User: Which surface of the target, a YbaY family lipoprotein from an unclassified Variovorax, does this nanobody cover?

Target: MNTTTSTDKAPALRVTGSVTFRERIALDPSAEIVVHLLDVSRMDVAAVVLAEQRIRADGRQVPFNFALSVDPARIDPRMRYNVSARILQGDKLLFISDTAYPVLTQGRGTTADLMLVRVAR

Starting nanobody: EVQLVESGGGLVQAGDSLRLSCTASGRTFGIVAMAWFRQAPGKEREFVSVILPARGRTDYADSVRGRFSISADSAKNTVYLQMNSLKPEDTAVYYCAVSELVIPLNYFGRGSVDHWGQGTQVTVSS

Predicted complex (target, then binder):
Amino acid sequence: MNTTTSTDKAPALRVTGSVTFRERIALDPSAEIVVHLLDVSRMDVAAVVLAEQRIRADGRQVPFNFALSVDPARIDPRMRYNVSARILQGDKLLFISDTAYPVLTQGRGTTADLMLVRVAR
Amino acid sequence: EVQLVESGGGLVQAGDSLRLSCTASGRTFGIVAMAWFRQAPGKEREFVSVILPARGRTDYADSVRGRFSISADSAKNTVYLQMNSLKPEDTAVYYCAVSELVIPLNYFGRGSVDHWGQGTQVTVSS
């Protein structure tokens, strides 16, 4: 008995962690924290967004916890995966991750704690 | 839709300098990175330089490091490439490029690009 859909999706691989910044800035409730899991293995091929979570601030402030789920079959142990994030308010980019946060392969775990930097004005 | 307009190309002598510029217009608020690529005749389009305008962080291809300098004016949605000590092997069509995805700069490449300019020719004679 092999249920193709359920077997393929369970169990999901989880990449978890937090998004924060050092500035003492309160986020508007409408701000969005967008977290991506990316395949960044090759520079000459499009980065693949393997998972995305969007978190609305809704009156909360940093840190924000995230949990990304990805099919383990999409993870090749020889490839490179990164977590990135940004914080948006309407059309304005407020914060970005500007350093690498490698996960899953190359000796890395399943957790990333992102320190975002403020977009210069 | 994002439109990219390059300028500043031309014919120069080896050892000369040239400054390229590119201005983005349209739906520019999603642009995270701006970059330059080049394509010599018979070759693939190759990475030259990238900048995160929000933070001024940059990276360069090894072949141009120390000779080329990328900069940006975020208020004008404009990226510049200052090309010093030009060599005949720098002859190419130079393309402005932008990315709307947050990718660490050390992984930035041709696949990271969401919009391309039409290109400007740079020719360096001996």

Advisor: It covers the target's strands around Asn82, Ser84 and Arg86, and loops bearing Met43, Asp91, Asp98 and Val119. All structures and outcomes here are computed predictions, not measurements. Numbering is sequential along each chain and follows no antibody scheme. Each variant is compared with the baseline, the best design so far.

User: Should Ala54Tyr be considered a gain-of-binding variant?

Advisor: Yes, it gains predicted binding and becomes the baseline. In CDR2, alanine and tyrosine both rest against the target's Val119 and share a backbone hydrogen bond with its Ala120. Elsewhere, binder Arg110 gains a hydrogen bond to the backbone of target Asp44. The ring may cover the hydrophobic surface around Val119 more fully.

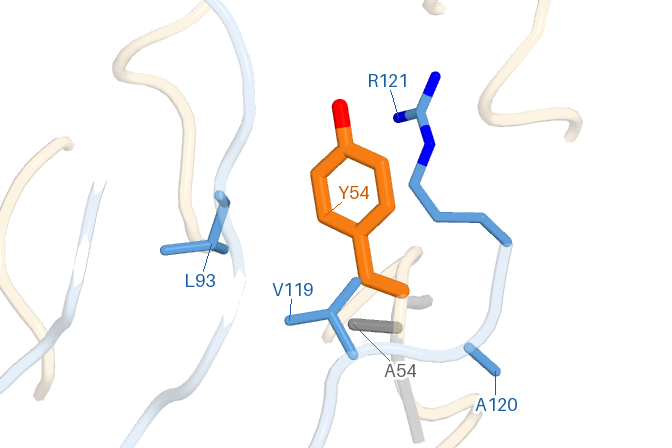
Ala54Tyr is shown with the old side chain gray, the new one orange, and target Leu93, Val119, Ala120 and Arg121 blue. The close-ups each come from a single predicted structure, whose polar contacts are dashed; a bond that most other predictions lack is treated as absent in the text.

User: Is Leu101Ile with Tyr107Phe bad news for binding?

Advisor: Yes, the prediction is very bad news, and the baseline stays. In CDR3, Leu101 touches target Val49, and Tyr107 lies against target Val40 and Arg80. The variant cannot be placed reliably. Altered branching or the missing hydroxyl could be responsible, but their effects cannot be separated.

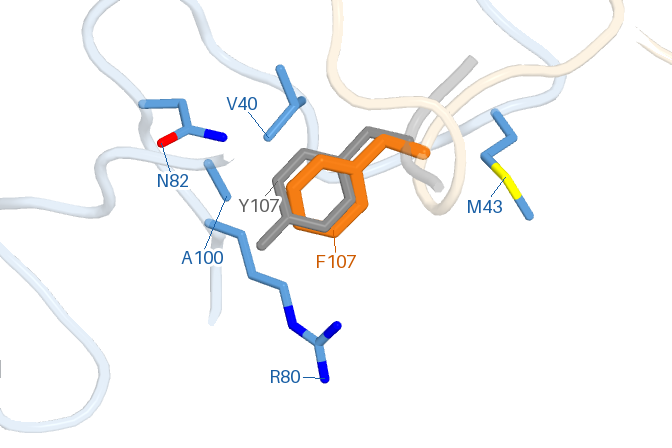
Tyr107Phe is shown with target Val40, Met43, Arg80, Asn82 and Ala100.

User: Say what Ile103Tyr does to the interaction.

Advisor: It is predicted to loosen it greatly, and is dropped. Ile103 in CDR3 only grazes target Leu38 and Val40, yet tyrosine leaves no trustworthy binding arrangement. A light contact may not mean there is room for a large ring with a polar tip.

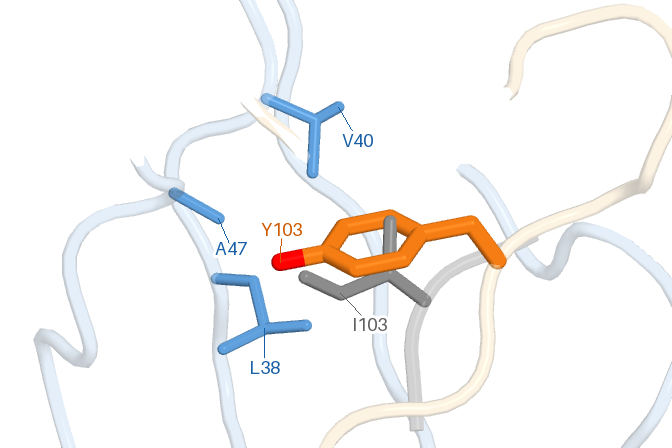
Ile103Tyr is shown with target Leu38, Val40 and Ala47.

User: With Arg57Tyr, would the binder hold the target more firmly?

Advisor: No, far less firmly in the prediction, so arginine stays. From CDR2, Arg57 lies against target Asp98, forms a salt bridge with it and hydrogen-bonds to its backbone. The variant's placement is uncertain, plausibly because neutral tyrosine cannot replace that charge pairing.

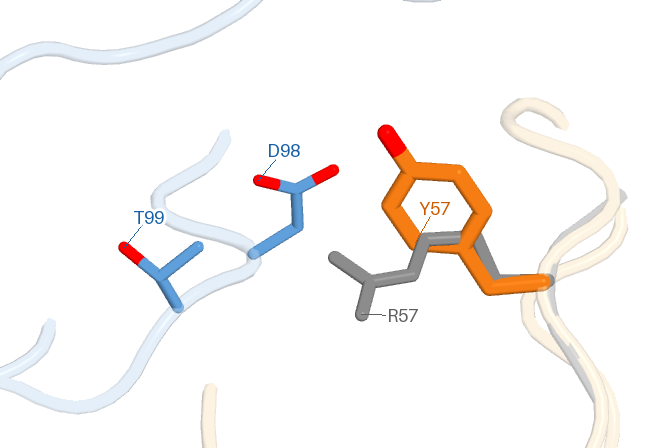
Arg57Tyr is laid onto the baseline's pose beside target Asp98 and Thr99.

User: Up, down or flat: how does Phe29Arg with Val102Leu affect binding?

Advisor: Sharply down, as modelled, and neither is kept. Phe29 in CDR1 contacts target Asp91. Val102 in CDR3 hydrogen-bonds through its backbone to target Ser84 and nestles among Ser84, Arg86 and Ile96. No dependable complex emerges. Arginine might seem to suit an aspartate, but losing the ring or crowding the strands with leucine could outweigh that.

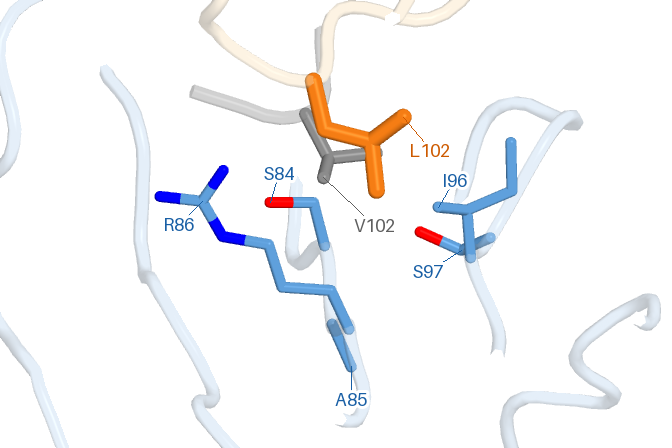
Val102Leu is shown with target Ser84, Arg86 and Ile96.

User: Does Val32Trp with Pro104Leu count as a gain of binding?

Advisor: No, predicted binding falls steeply, and the baseline stands. Val32 in CDR1 brushes target Arg86, while Pro104 in CDR3 sits against target Thr99 and Ala100. The variant has no clear docking position. Tryptophan may be too bulky, or CDR3 may need proline's rigidity.

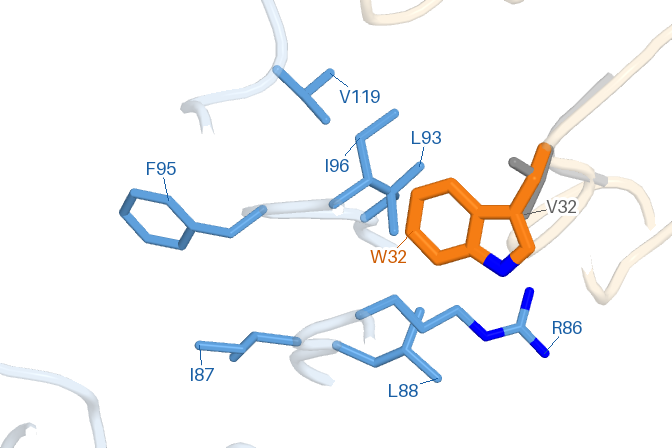
Val32Trp is laid onto the baseline's pose near target Arg86, Leu93, Ile96 and Val119.

User: Is Asn106Glu bad news for binding?

Advisor: No, it is predicted to be good news, and joins Ala54Tyr in the baseline. Asn106 in CDR3 only skims target Met43, and glutamate skims both Met43 and Ala100. Binder Arg110 loses its hydrogen bond to the backbone of target Asp44. These contacts do not explain the gain.

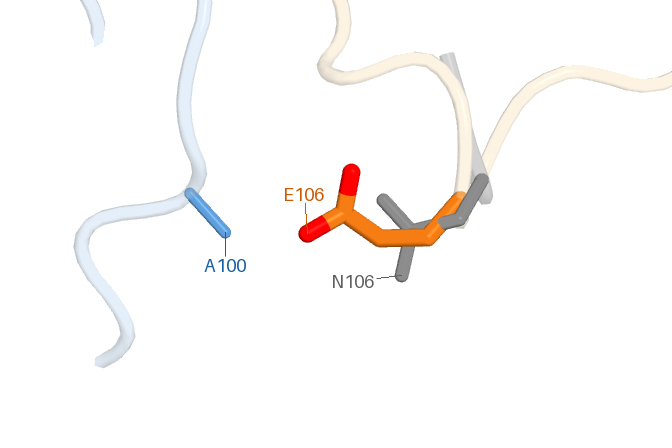
Asn106Glu is shown beside target Ala100.

User: Say what Phe29Lys does to the interaction.

Advisor: It greatly loosens the modelled interaction, so phenylalanine stays. Its ring rests against target Asp91, whereas the lysine variant cannot be positioned with confidence. This lone edit suggests that the ring's packing, or its support of CDR1, matters more than an opposite charge near the aspartate.

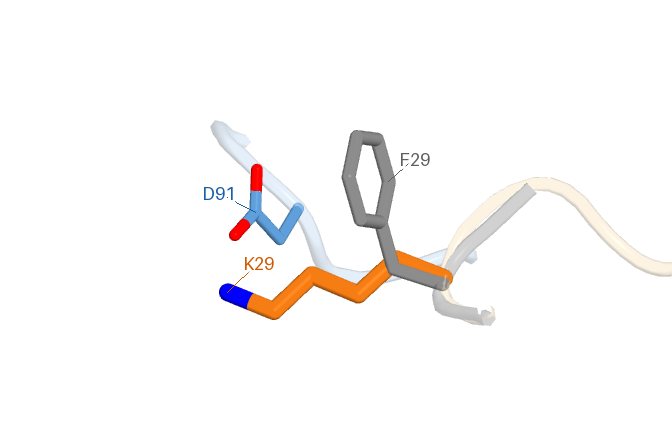
Phe29Lys is laid onto the baseline's pose beside target Asp91.

User: Would Phe29Lys with Tyr54Ala give a firmer hold?

Advisor: No, a far weaker hold is expected, and both are dropped. Binder Phe29 meets target Asp91, while Tyr54 covers target Leu93 and Val119 and bonds to the backbone of Ala120. Without these rings, no reliable fit appears. Phe29Lys is already very damaging alone, so the reversion's share is unknown.

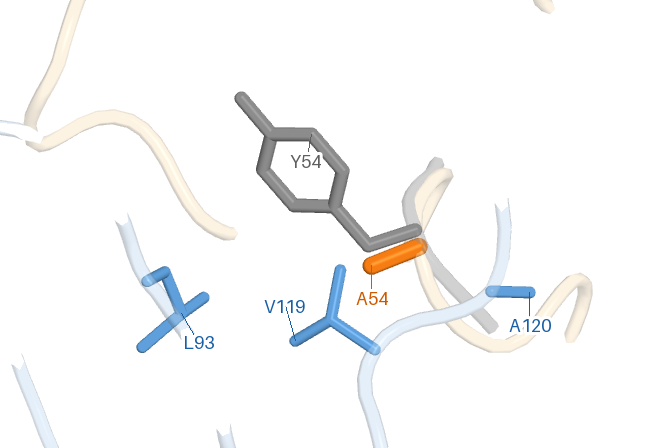
Tyr54Ala is laid onto the baseline's pose near target Leu93, Val119 and Ala120.

User: Up, down or flat: what does Glu100Leu do to binding?

Advisor: Far down in the prediction, leaving the baseline unchanged. Glu100 in CDR3 hydrogen-bonds to target Arg86 through its backbone, and with leucine the binding geometry is unresolved. Leucine has the same backbone groups, so that contact does not explain the loss.

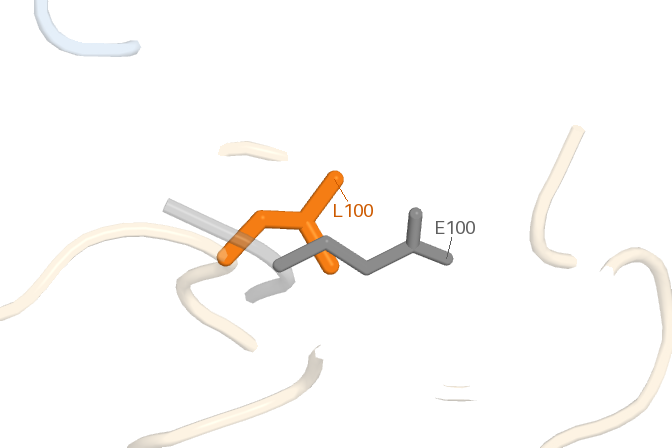
Glu100Leu is shown with no target residue close enough to draw.

User: Should Val102Phe be considered a gain-of-binding variant?

Advisor: No, it loses predicted binding, and valine stays. Phenylalanine still touches target Ile96 but gives up the hydrogen bond to Ser84 and the packing against Ser84 and Arg86. Binder Tyr54 also loses target Leu93, binder Leu101 loses target Val49, and binder Arg57 loses its salt bridge to target Asp98. The larger side chain seems to push the surrounding interface out of alignment.

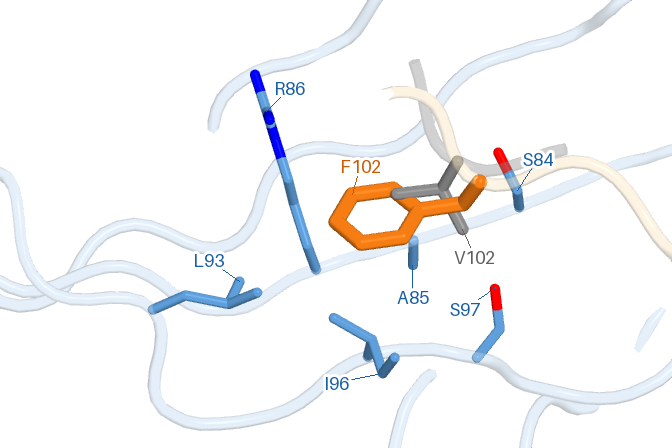
Val102Phe is shown with target Ser84, Arg86, Leu93 and Ile96.

User: Is Arg57Gln bad news for binding?

Advisor: Yes, very bad news as computed, and it is not kept. Binder Arg57 engages both the backbone and the carboxylate of target Asp98, while the variant has no convincing placement. Glutamine can donate hydrogen bonds but, like tyrosine, is neutral, which points to a need for arginine's charge and reach.

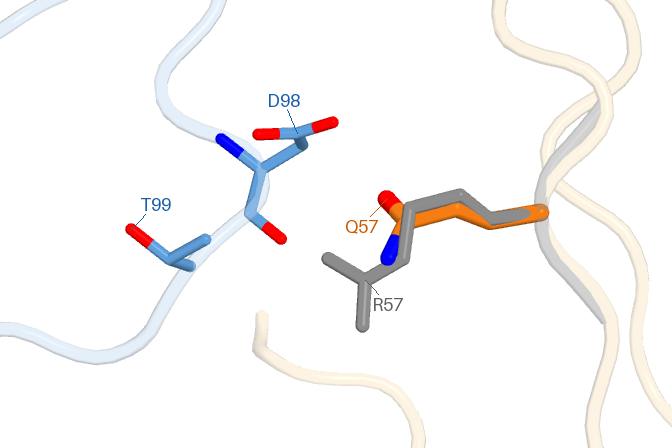
Arg57Gln is laid onto the baseline's pose beside target Asp98 and Thr99.

User: Say what Phe29Lys with Gly30Ser does to the interaction.

Advisor: The pair severely loosens the predicted interaction and is dropped. In CDR1, Phe29 leans on target Asp91 and Gly30 just reaches target Arg86. Where the variant sits is unclear. Serine does not rescue Phe29Lys, and its own effect is unknown.

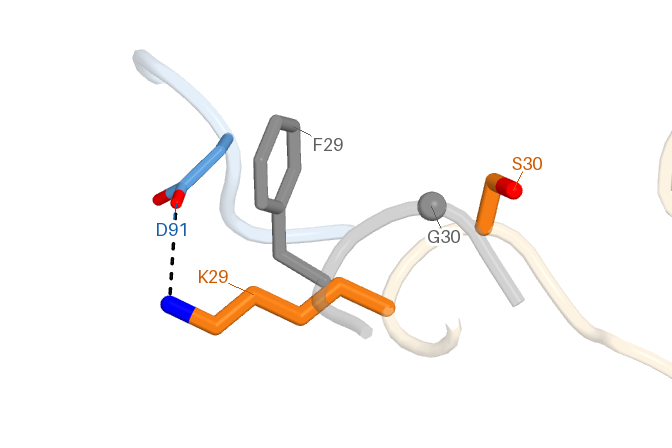
Phe29Lys and Gly30Ser are shown with target Asp91.

User: With Glu100Leu and Asp114Thr, would the binder hold on more firmly?

Advisor: Yes, more firmly in the prediction, and both enter the baseline. Leu100 keeps the backbone hydrogen bond to target Arg86, though binder Leu101 loses target Val49. Position 114 in CDR3 has no stable target contact before or after. Since Glu100Leu alone fares far worse, Asp114Thr makes the difference in this pairing. The contacts do not show why, though the edits may jointly alter the loop's shape or charge.

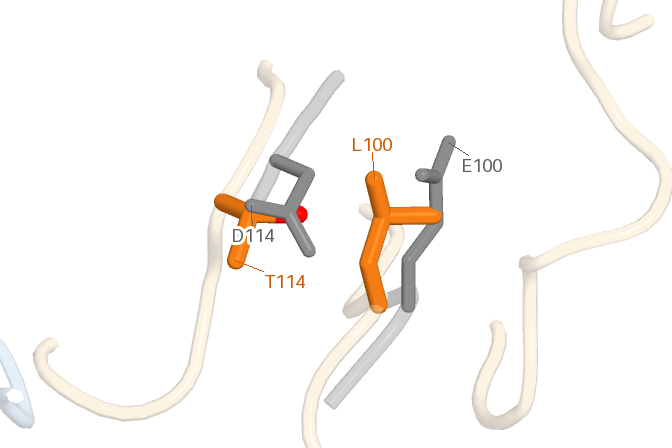
Glu100Leu and Asp114Thr are shown with no target residue near enough to draw.

User: Up, down or flat: how does Val102Phe with Arg110Ser affect binding?

Advisor: Far down, as predicted, so neither is kept. Phe102 still touches target Ser84 but loses the hydrogen bond, and trades Arg86 and Ile96 for Ser97, Asp98 and Thr99. In CDR3, Ser110 keeps the backbone bond to target Met43 but lacks arginine's packing and salt bridge with Asp44. Binder Leu101 regains target Val49, but Arg57 loses its salt bridge to target Asp98, and Pro104 leaves target Asn82 and Thr99. Crowding and lost charge pairing may both contribute, although Arg110Ser is not seen alone.

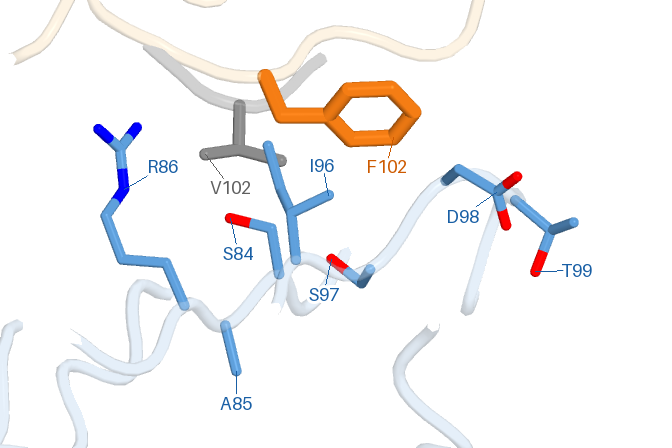
Val102Phe is shown with target Ser84, Arg86, Ile96, Ser97, Asp98 and Thr99.

User: Which design is best overall?

Advisor: The one carrying Ala54Tyr, Glu100Leu, Asn106Glu and Asp114Thr. It is predicted to bind far better than the start, with a confidently modelled interface.

Final nanobody: EVQLVESGGGLVQAGDSLRLSCTASGRTFGIVAMAWFRQAPGKEREFVSVILPYRGRTDYADSVRGRFSISADSAKNTVYLQMNSLKPEDTAVYYCAVSLLVIPLEYFGRGSVTHWGQGTQVTVSS

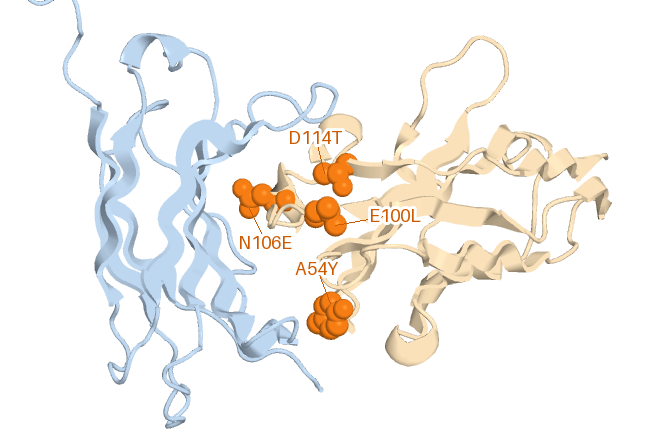
The whole final complex shows the target in pale blue and the binder in pale orange, with side chains that differ from the start as orange spheres.

User: What does this target want from a binder?

Advisor: The predictions favor a close-fitting CDR3 held by backbone hydrogen bonds, from binder 100 to target Arg86, from 102 to Ser84, and from 110 and 111 to the Met43 loop. Compact valine suits position 102. The best design also retains Pro104 against target Asn82, Thr99 and Ala100, Tyr107 against target Val40 and Arg80, and Arg110 paired with target Asp44, though those positions are edited only in pairs.

In CDR2, they favor tyrosine at 54 over target Leu93 and Val119, and arginine at 57 for target Asp98, which binder Arg55 also pairs with. In CDR1, they favor phenylalanine at 29. Glutamate at 106 helps despite little contact, and leucine at 100 helps only alongside threonine at 114.

They disfavor large rings at binder 102 or 103, neutral replacements for Arg57, and a positive side chain in place of Phe29, even with a target aspartate nearby.